Side-chain changes in a minibinder against PTS sugar transporter subunit IIA

The target is PTS sugar transporter subunit IIA from Pseudomonadota.

Target sequence: MVTTQQLELLAPLSGVLMPLEHVPDPVFSSRLMGDGLCIDPTSQVLCAPLAGVISNLQHTGHAVSITDASGVQVLLHIGLDTVNLGGQGFTCLVEEGQQVVAGQALIEFDADYVAQNARSLLTLMLVVSGESITDVSGSEVLVEAGQPLLRVGAAAQASTSTSLPDTSVMLSPLTTSIRVS

Starting binder sequence: MREERIKSLVKRLARFVRYGKMSPELLRIFLSAIPDDDKEEMARLAEERAREFEEKGDEKKMYAYAFAAILLEEDLSDEEIKELWRLYRSIR

Predicted starting complex, target first:
């Protein structure tokens, strides 16, 4: 039997939840990068929403990705246009390739500096590996860092009767549907 | 937890006053997320912070927290919010 695992994502910051469509940057608001939400932060330490490996860490410290054991990848992007700060206002507490646990501090940022010098403090949490959000915890829009925030459908551990590096002939049901219809 | 949340929310709102990089629409979404009882407590804290910065001689922070209290206590129109921010900027 194949079981679908759901991964719980913790709030990476305290603050006010806002839908992605309120983000004044169409790269993010269009969900082109993935499904997710944003937080207008009241705290200054970005925390891991799930356990996994730091699969990407921007040298400027404004963005980080975590990939869990099942392949779910979450992008955290602090503020808008914050790459242009050149690393000022950010202190990385982790390194690319490092294993982290949920709730672990990843990046400290100077919220006054970011608010003064960047477009926005709005911080994004995006599931960039293609999974869908299956549940959003609670009805409250005020969140605390470390509280359960949402769940995503992770790839189930299916029985593997084939070792397939070849994805060219083995299409997902959705991809196959699109082609034959 | 609630007390820390109140302090952090007041500080965030004062940041809006100081730097102004939030549209009136986003400010209203922010304020609407806060329960009325919390807004009342936030306003009292903002007034206390304003007095603290007045005693320190930090006029800009004093006004930032005083204007934050106004935002919490008054149901301001878009025009009134913009005027409040323009007034703050004139303080230099």
């Amino acid at each position: 039997m194949v079981t679908t695992q759901q991964l719980e994502l913790l709030a990476p910051l305290s603050g006010v939840l806002m839908p992605l469509e309120h983000v004044p940057d169409p790269v993010f608001s269009s969900r082109l990068m993935g499904d997710g939400l944003c937080i207008d932060p009241t705290s200054q330490v970005l925390c891991a929403p799930l356990a996994g490996v730091i699969s990407n860490l921007q040298h400027t410290g404004h963005a980080v990705s975590i990939t869990d054991a099942s392949g779910v990848q979450v992008l955290l992007h602090i503020g808008l246009d914050t790459v242009n700060l050149g690393g000022q206002g950010f202190t990385c507490l982790v390194e690319e390739g490092q294993q982290v646990v949920a709730g672990q501090a990843l990046i400290e940022f100077d919220a006054d500096y970011v608010a003064q010098n960047a477009r926005s403090l709005l911080t994004l949490m995006l599931v960039v590996s293609g999974e869908s959000i299956t549940d959003v915890s609670g009805s409250e829009v005020l969140v605390e860092a470390g509280q359960p925030l949402l769940r995503v459908g992770a790839a189930a551990q299916a029985s593997t009767s084939t070792s397939l590096p070849d994805t060219s002939v083995m299409l997902s049901p959705l991809t196959t549907s699109i082609r034959v219809s | 937890m609630r007390e820390e949340r109140i302090k952090s929310l007041v500080k965030r709102l004062a940041r809006f006053v100081r730097y102004g990089k939030m549209s009136p629409e986003l400010l209203r979404i922010f304020l609407s997320a806060i329960p009325d009882d919390d807004k009342e407590e936030m306003a009292r804290l903002a007034e206390e912070r304003a007095r603290e910065f007045e005693e320190k001689g930090d006029e800009k922070k004093m006004y930032a927290y005083a204007f934050a209290a106004i935002l919490l206590e008054e149901d301001l129109s878009d025009e009134e919010i913009k005027e409040l921010w323009r007034l703050y900027r004139s303080i230099r």

All structures and binding effects described here are predicted by computation, and none is measured in the laboratory.

With arginine 15 changed to tyrosine, the binder is predicted to be inferior to its parent, the starting design. Arg15, in the binder's first helix, forms a salt bridge with target Asp112 and lies against Ala111, Asp112 and Ala115. The tyrosine design cannot be placed reliably on the target, so its contacts are unknown. A rigid aromatic ring may fit this surface less well than a flexible chain.

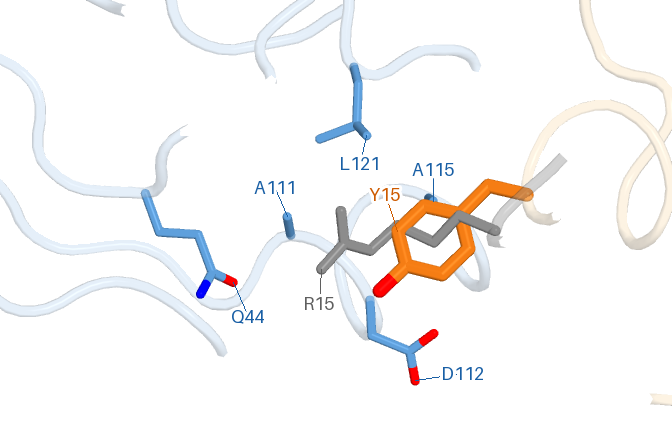
Arginine 15 to tyrosine near target Ala111, Asp112 and Ala115, with the old side chain in gray, the new one in orange and target residues in blue. These views use one predicted model apiece and draw its polar contacts as dashes; only those that persist from model to model count as bonds in the text.

Changing phenylalanine 30 to leucine gives an estimated affinity close to that of the parent. Phe30, in the second helix, rests against target Val16 and Met18. The leucine design settles in a different orientation, with Leu30 against target Met33, so the tie does not show that leucine can fill the original site. The parent is retained.

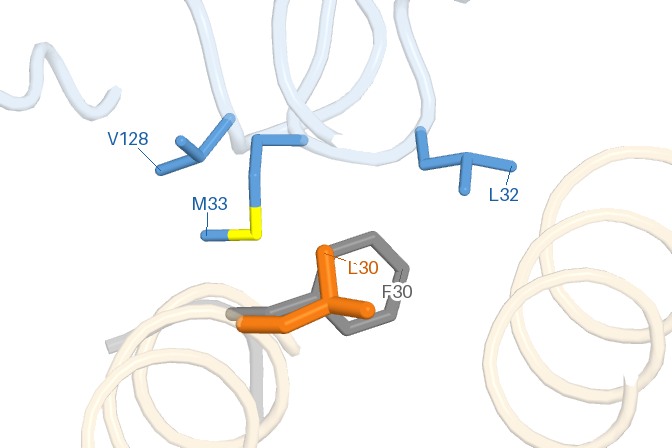
Phenylalanine 30 to leucine near target Leu32, Met33 and Val128, with the old binder laid onto the new pose.

Checked computationally, arginine 12 to methionine looks like a downgrade. Arg12, in the first helix, pairs its charge with target Asp40 and runs alongside Thr42 and Leu121. With methionine, no dependable binding arrangement emerges. Methionine keeps a long nonpolar chain but cannot donate a hydrogen bond to the aspartate, which may account for the loss.

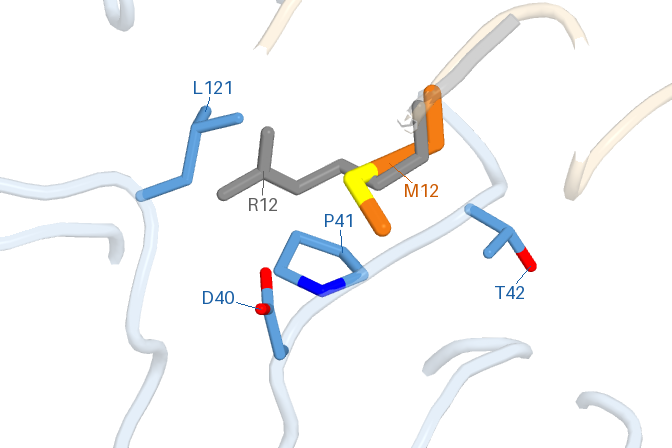
Arginine 12 to methionine near target Asp40, Thr42 and Leu121, with the variant laid onto the earlier design's pose.

Changing arginine 12 to lysine is expected to lower affinity for the target. Lysine preserves the positive charge, yet the position of the binder is again uncertain. Charge alone therefore seems insufficient here, and the shape and hydrogen-bonding geometry of the group facing target Asp40 probably matter.

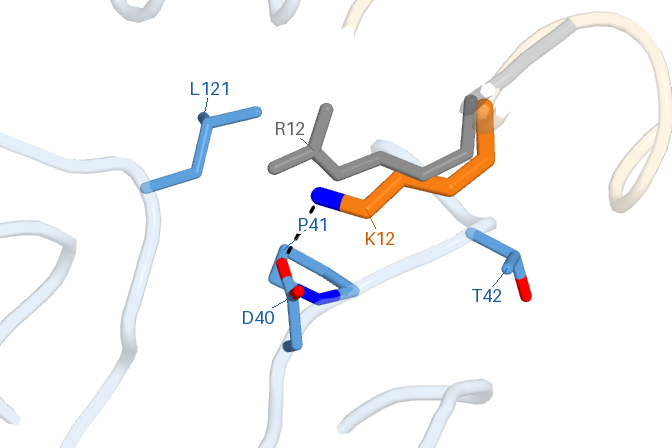
Arginine 12 to lysine near target Asp40, Pro41, Thr42 and Leu121.

With methionine 1 changed to glutamate, the binder is predicted to be equivalent to the parent. Neither residue at this end of the chain makes lasting contact with the target. Binder Lys21 picks up a contact with target Arg119, without evident benefit, and the change is not kept.

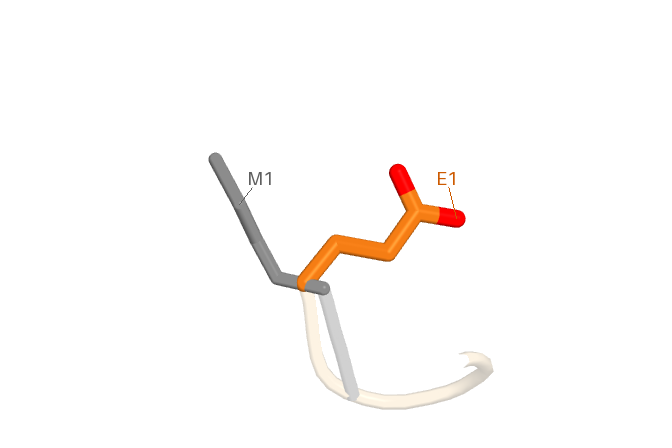
Methionine 1 to glutamate, with the old binder laid onto the new pose and no target residue close enough to draw.

For arginine 12 to glutamine, the estimated affinity is near that of the parent. Gln12 replaces the salt bridge to target Asp40 with a hydrogen bond and stays against Thr42, but no longer reaches Leu121. Elsewhere, binder Met22 meets target Leu122, while binder Arg5 and Ala33 lose their contacts with target Leu142 and Val16, respectively. Together with the methionine and lysine designs, this suggests that a well-placed hydrogen bond donor counts for more than charge. The starting design remains the parent.

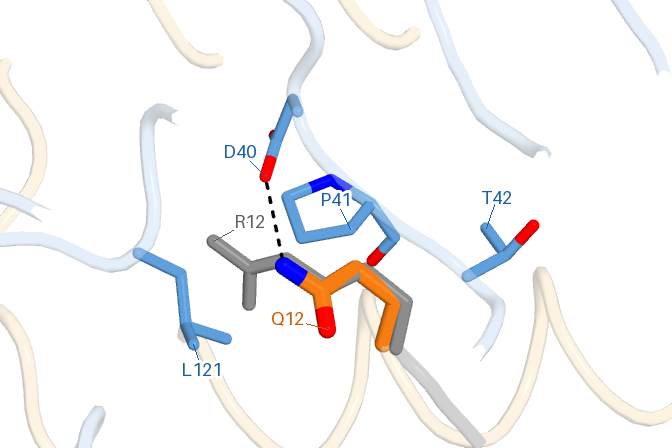
Arginine 12 to glutamine near target Asp40, Pro41, Thr42 and Leu121.

In the computed comparison, phenylalanine 16 to tyrosine looks like an upgrade. Phe16, a turn along the first helix from Arg12, has no stable contact with the target. Tyrosine adds only a hydroxyl, and the new side chain hydrogen bonds to target Asp40. That bond plausibly outweighs the accompanying loss of contact between binder Ala33 and target Val16. This design becomes the parent.

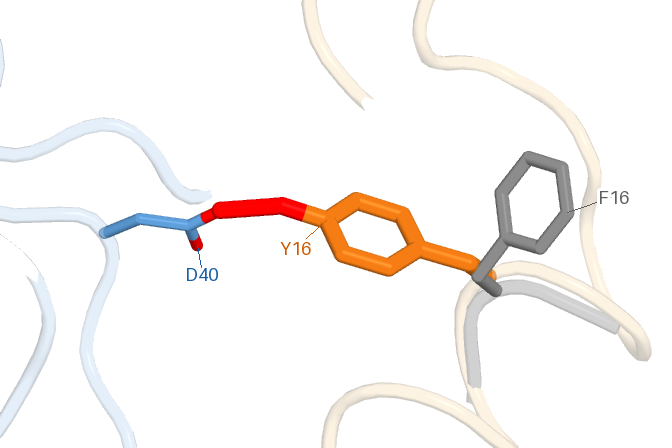
Phenylalanine 16 to tyrosine beside target Asp40.

Changing methionine 22 to glutamate is expected to raise affinity greatly. Met22, in the loop between the binder's first two helices, only grazes target Asp40. Glu22 instead lies against target Ser120 and hydrogen bonds to it. A carboxylate is a good hydrogen bond acceptor, and the gain probably comes from giving a loosely engaged loop residue a definite polar partner. Glu22 is carried forward with Tyr16.

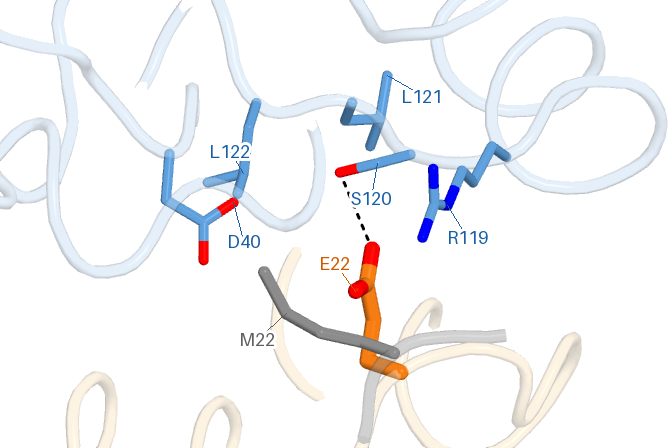
Methionine 22 to glutamate near target Asp40, Arg119, Ser120, Leu121 and Leu122.

With arginine 15 changed to leucine, the binder is predicted to be far superior. In this parent, Arg15 touches target Ala111 and Asp112 and forms a salt bridge with the latter. Leu15 gives up the bridge but covers both residues and Ala115 as well, and binder Tyr19 gains a hydrogen bond to target Asp112. The two alanines offer a small nonpolar surface that appears to suit leucine, while the aspartate still finds polar partners. The earlier tyrosine result may thus reflect shape more than lost charge. This design, with Leu15, Tyr16 and Glu22, is the new parent.

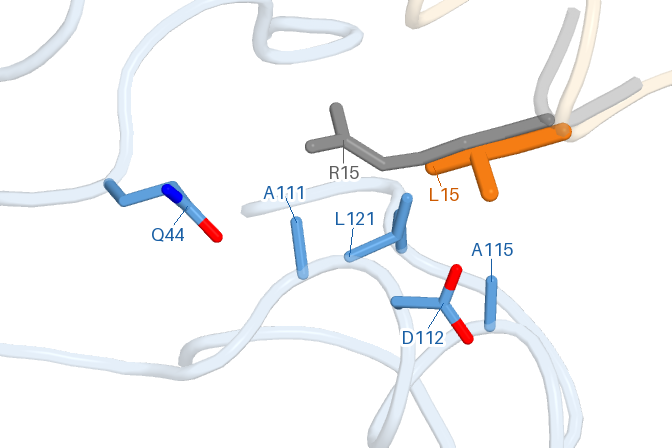
Arginine 15 to leucine near target Ala111, Asp112 and Ala115.

Changing leucine 15 to valine gives an estimated affinity below that of the parent. Where leucine sits against target Ala111, Asp112 and Ala115, valine only brushes the last two. Valine is also nonpolar, but it is shorter and less favorable in a helix, so it probably lacks the reach to cover this surface. Leu15 stays.

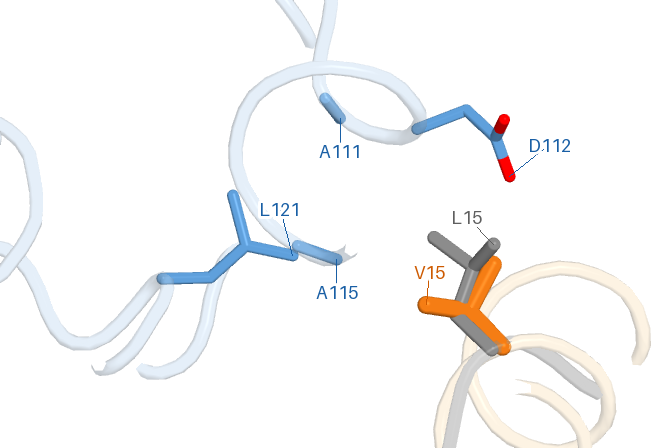
Leucine 15 to valine near target Ala111, Asp112, Ala115 and Leu121.

When modelled, tyrosine 19 to arginine looks like a large downgrade. Tyr19, near the end of the first helix, hydrogen bonds to target Asp112 and lies across Asp112, Ala115 and Gln116. Arg19 keeps the Ala115 contact but bonds instead to the backbone of target Ala115, Ala118 and Arg119. Binder Lys21 loses its bonds to the backbone of target Gln116 and Ala118, and binder Glu22 loses its bond to target Ser120. The arginine appears to compete with the binder's own loop for this stretch of the target, so its new bonds come at the cost of established ones.

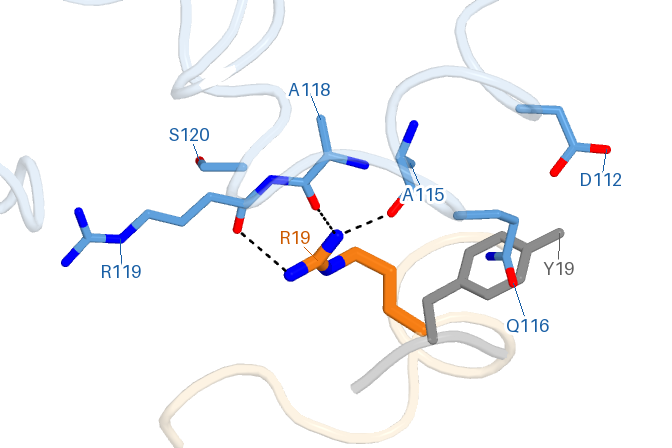
Tyrosine 19 to arginine near target Asp112, Ala115, Gln116, Ala118, Arg119 and Ser120.

Changing phenylalanine 53 to tyrosine is expected to leave affinity intact. The position lies in the third helix, and neither residue engages the target consistently. Unlike the hydroxyl added at binder position 16, this one has no target partner, and the change is not adopted.

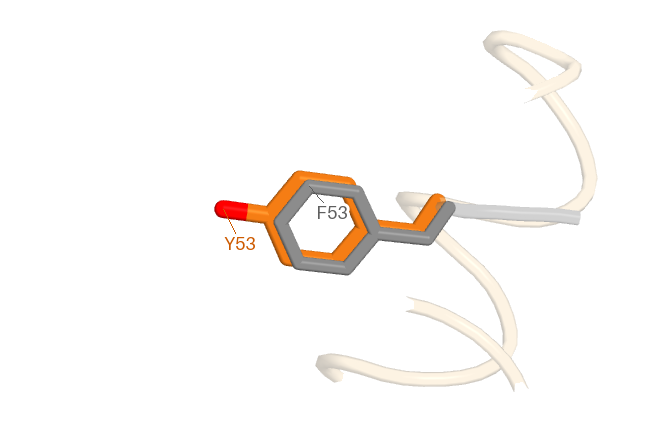
Phenylalanine 53 to tyrosine, with no target residue close enough to draw.

With isoleucine 29 changed to arginine, the binder is predicted to match the parent. Ile29, in the second helix, contacts target Met18 and His22. Arg29 keeps both contacts, presumably through the nonpolar part of its chain, and adds a hydrogen bond to His22. The bond may merely repay the cost of restraining a flexible, charged side chain. The parent keeps Ile29.

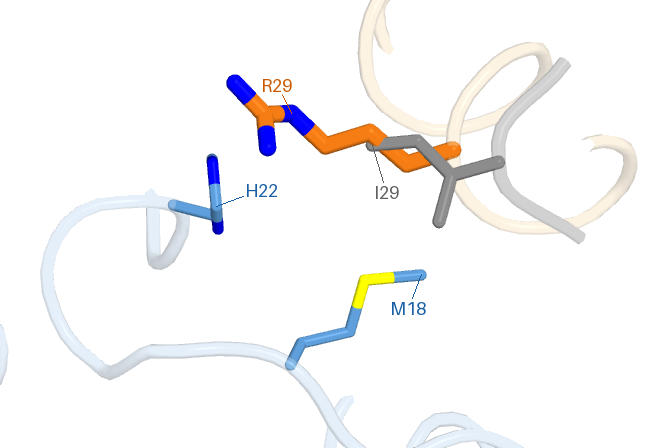
Isoleucine 29 to arginine beside target Met18 and His22.

For arginine 18 to tyrosine, the estimated affinity is far lower than that of the parent. Arg18, in the first helix, forms a salt bridge with target Asp112, whereas Tyr18 makes no persistent target contact. Binder Leu15 also loses touch with target Ala115. With Arg15 already replaced, Arg18 is the remaining charged partner of Asp112, which may explain why its removal costs so much.

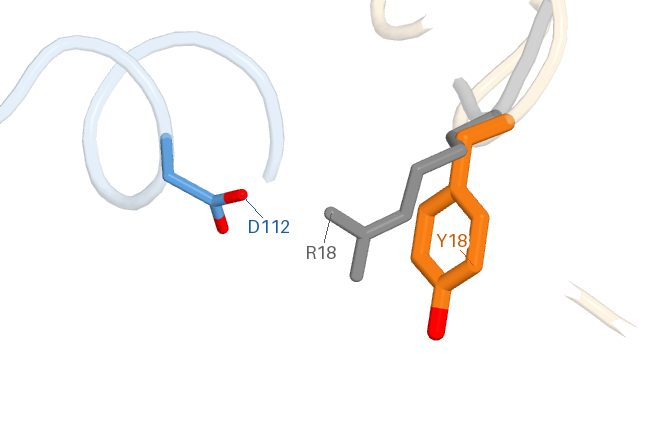
Arginine 18 to tyrosine beside target Asp112.

Checked computationally on the current parent, phenylalanine 30 to leucine looks like a major downgrade. Both side chains contact target Val16, but in the leucine design binder Leu15 no longer meets target Ala115. These contacts do not fully explain so large a loss. The ring may help seat the binder as a whole, which would also fit the altered orientation seen when the same change is made in the starting design.

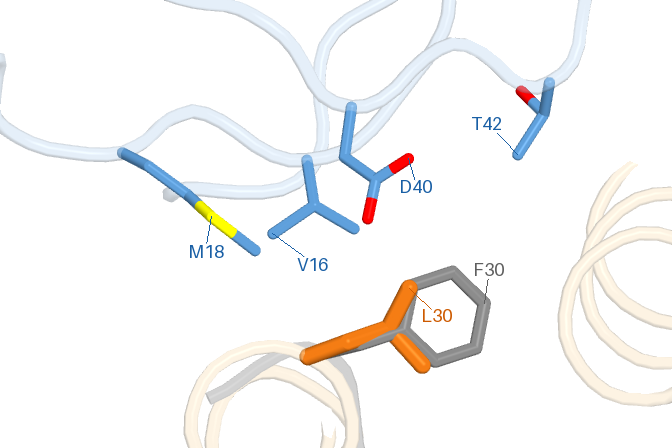
Phenylalanine 30 to leucine near target Val16, Met18, Asp40 and Thr42.

Changing lysine 21 to leucine is expected to lower affinity sharply. Lys21, in the loop after the first helix, hydrogen bonds to the backbone of target Gln116 and Ala118. Leu21 holds no regular contact with the target, and binder Leu15 again loses target Ala115. Backbone carbonyls at the end of a target helix are natural partners for an amino group, and a hydrocarbon side chain probably leaves the loop without that anchor.

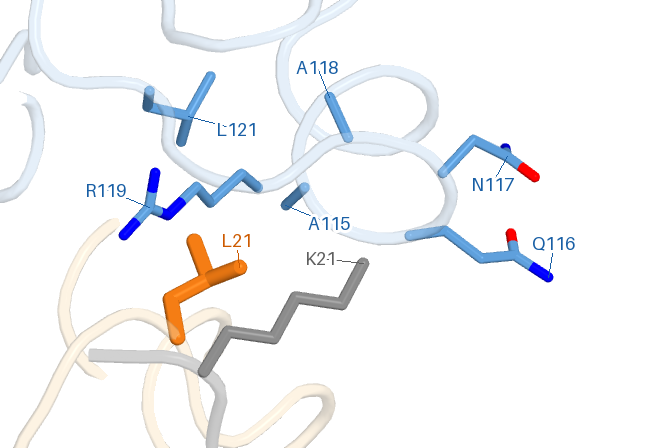
Lysine 21 to leucine near target Ala115, Gln116, Asn117, Ala118 and Arg119.

The best design overall combines phenylalanine 16 to tyrosine, methionine 22 to glutamate and arginine 15 to leucine. It is predicted to bind far better than the starting design, and its interface is modelled with confidence.

Final binder sequence: MREERIKSLVKRLALYVRYGKESPELLRIFLSAIPDDDKEEMARLAEERAREFEEKGDEKKMYAYAFAAILLEEDLSDEEIKELWRLYRSIR

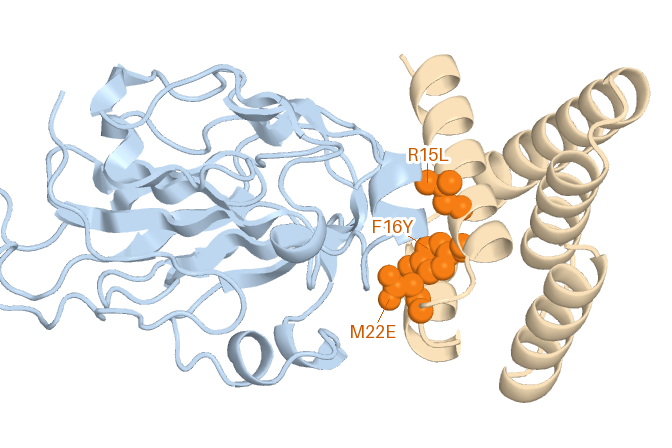
The whole final complex, with the target in pale blue, the binder in pale orange and the side chains that differ from the start as orange spheres.

The predictions favor a binder that engages the target mainly through its first helix and the following loop. Target Asp40 is best served by well-placed hydrogen bond donors, namely tyrosine at binder position 16 and arginine at 12, where glutamine is comparable in the starting design. Around target Asp112, the preferred arrangement is arginine at binder position 18 for the salt bridge, tyrosine at 19 for a hydrogen bond and ring contact, and leucine at 15 to cover target Ala111 and Ala115. In the binder's loop, lysine at 21 donates to the target backbone and glutamate at 22 bonds to target Ser120. The second helix supplies nonpolar contact, with phenylalanine favored at 30 against target Val16 and either isoleucine or arginine tolerated at 29.

The same predictions argue against methionine or lysine at binder position 12, bulky tyrosine or short valine at 15, tyrosine at 18, arginine at 19, and leucine at 21 or 30. The changes at binder positions 1 and 53, which lack stable target contacts, offer no computed gain. An added hydrogen bond appears most useful when it engages a previously underused side chain and leaves neighboring bonds in place.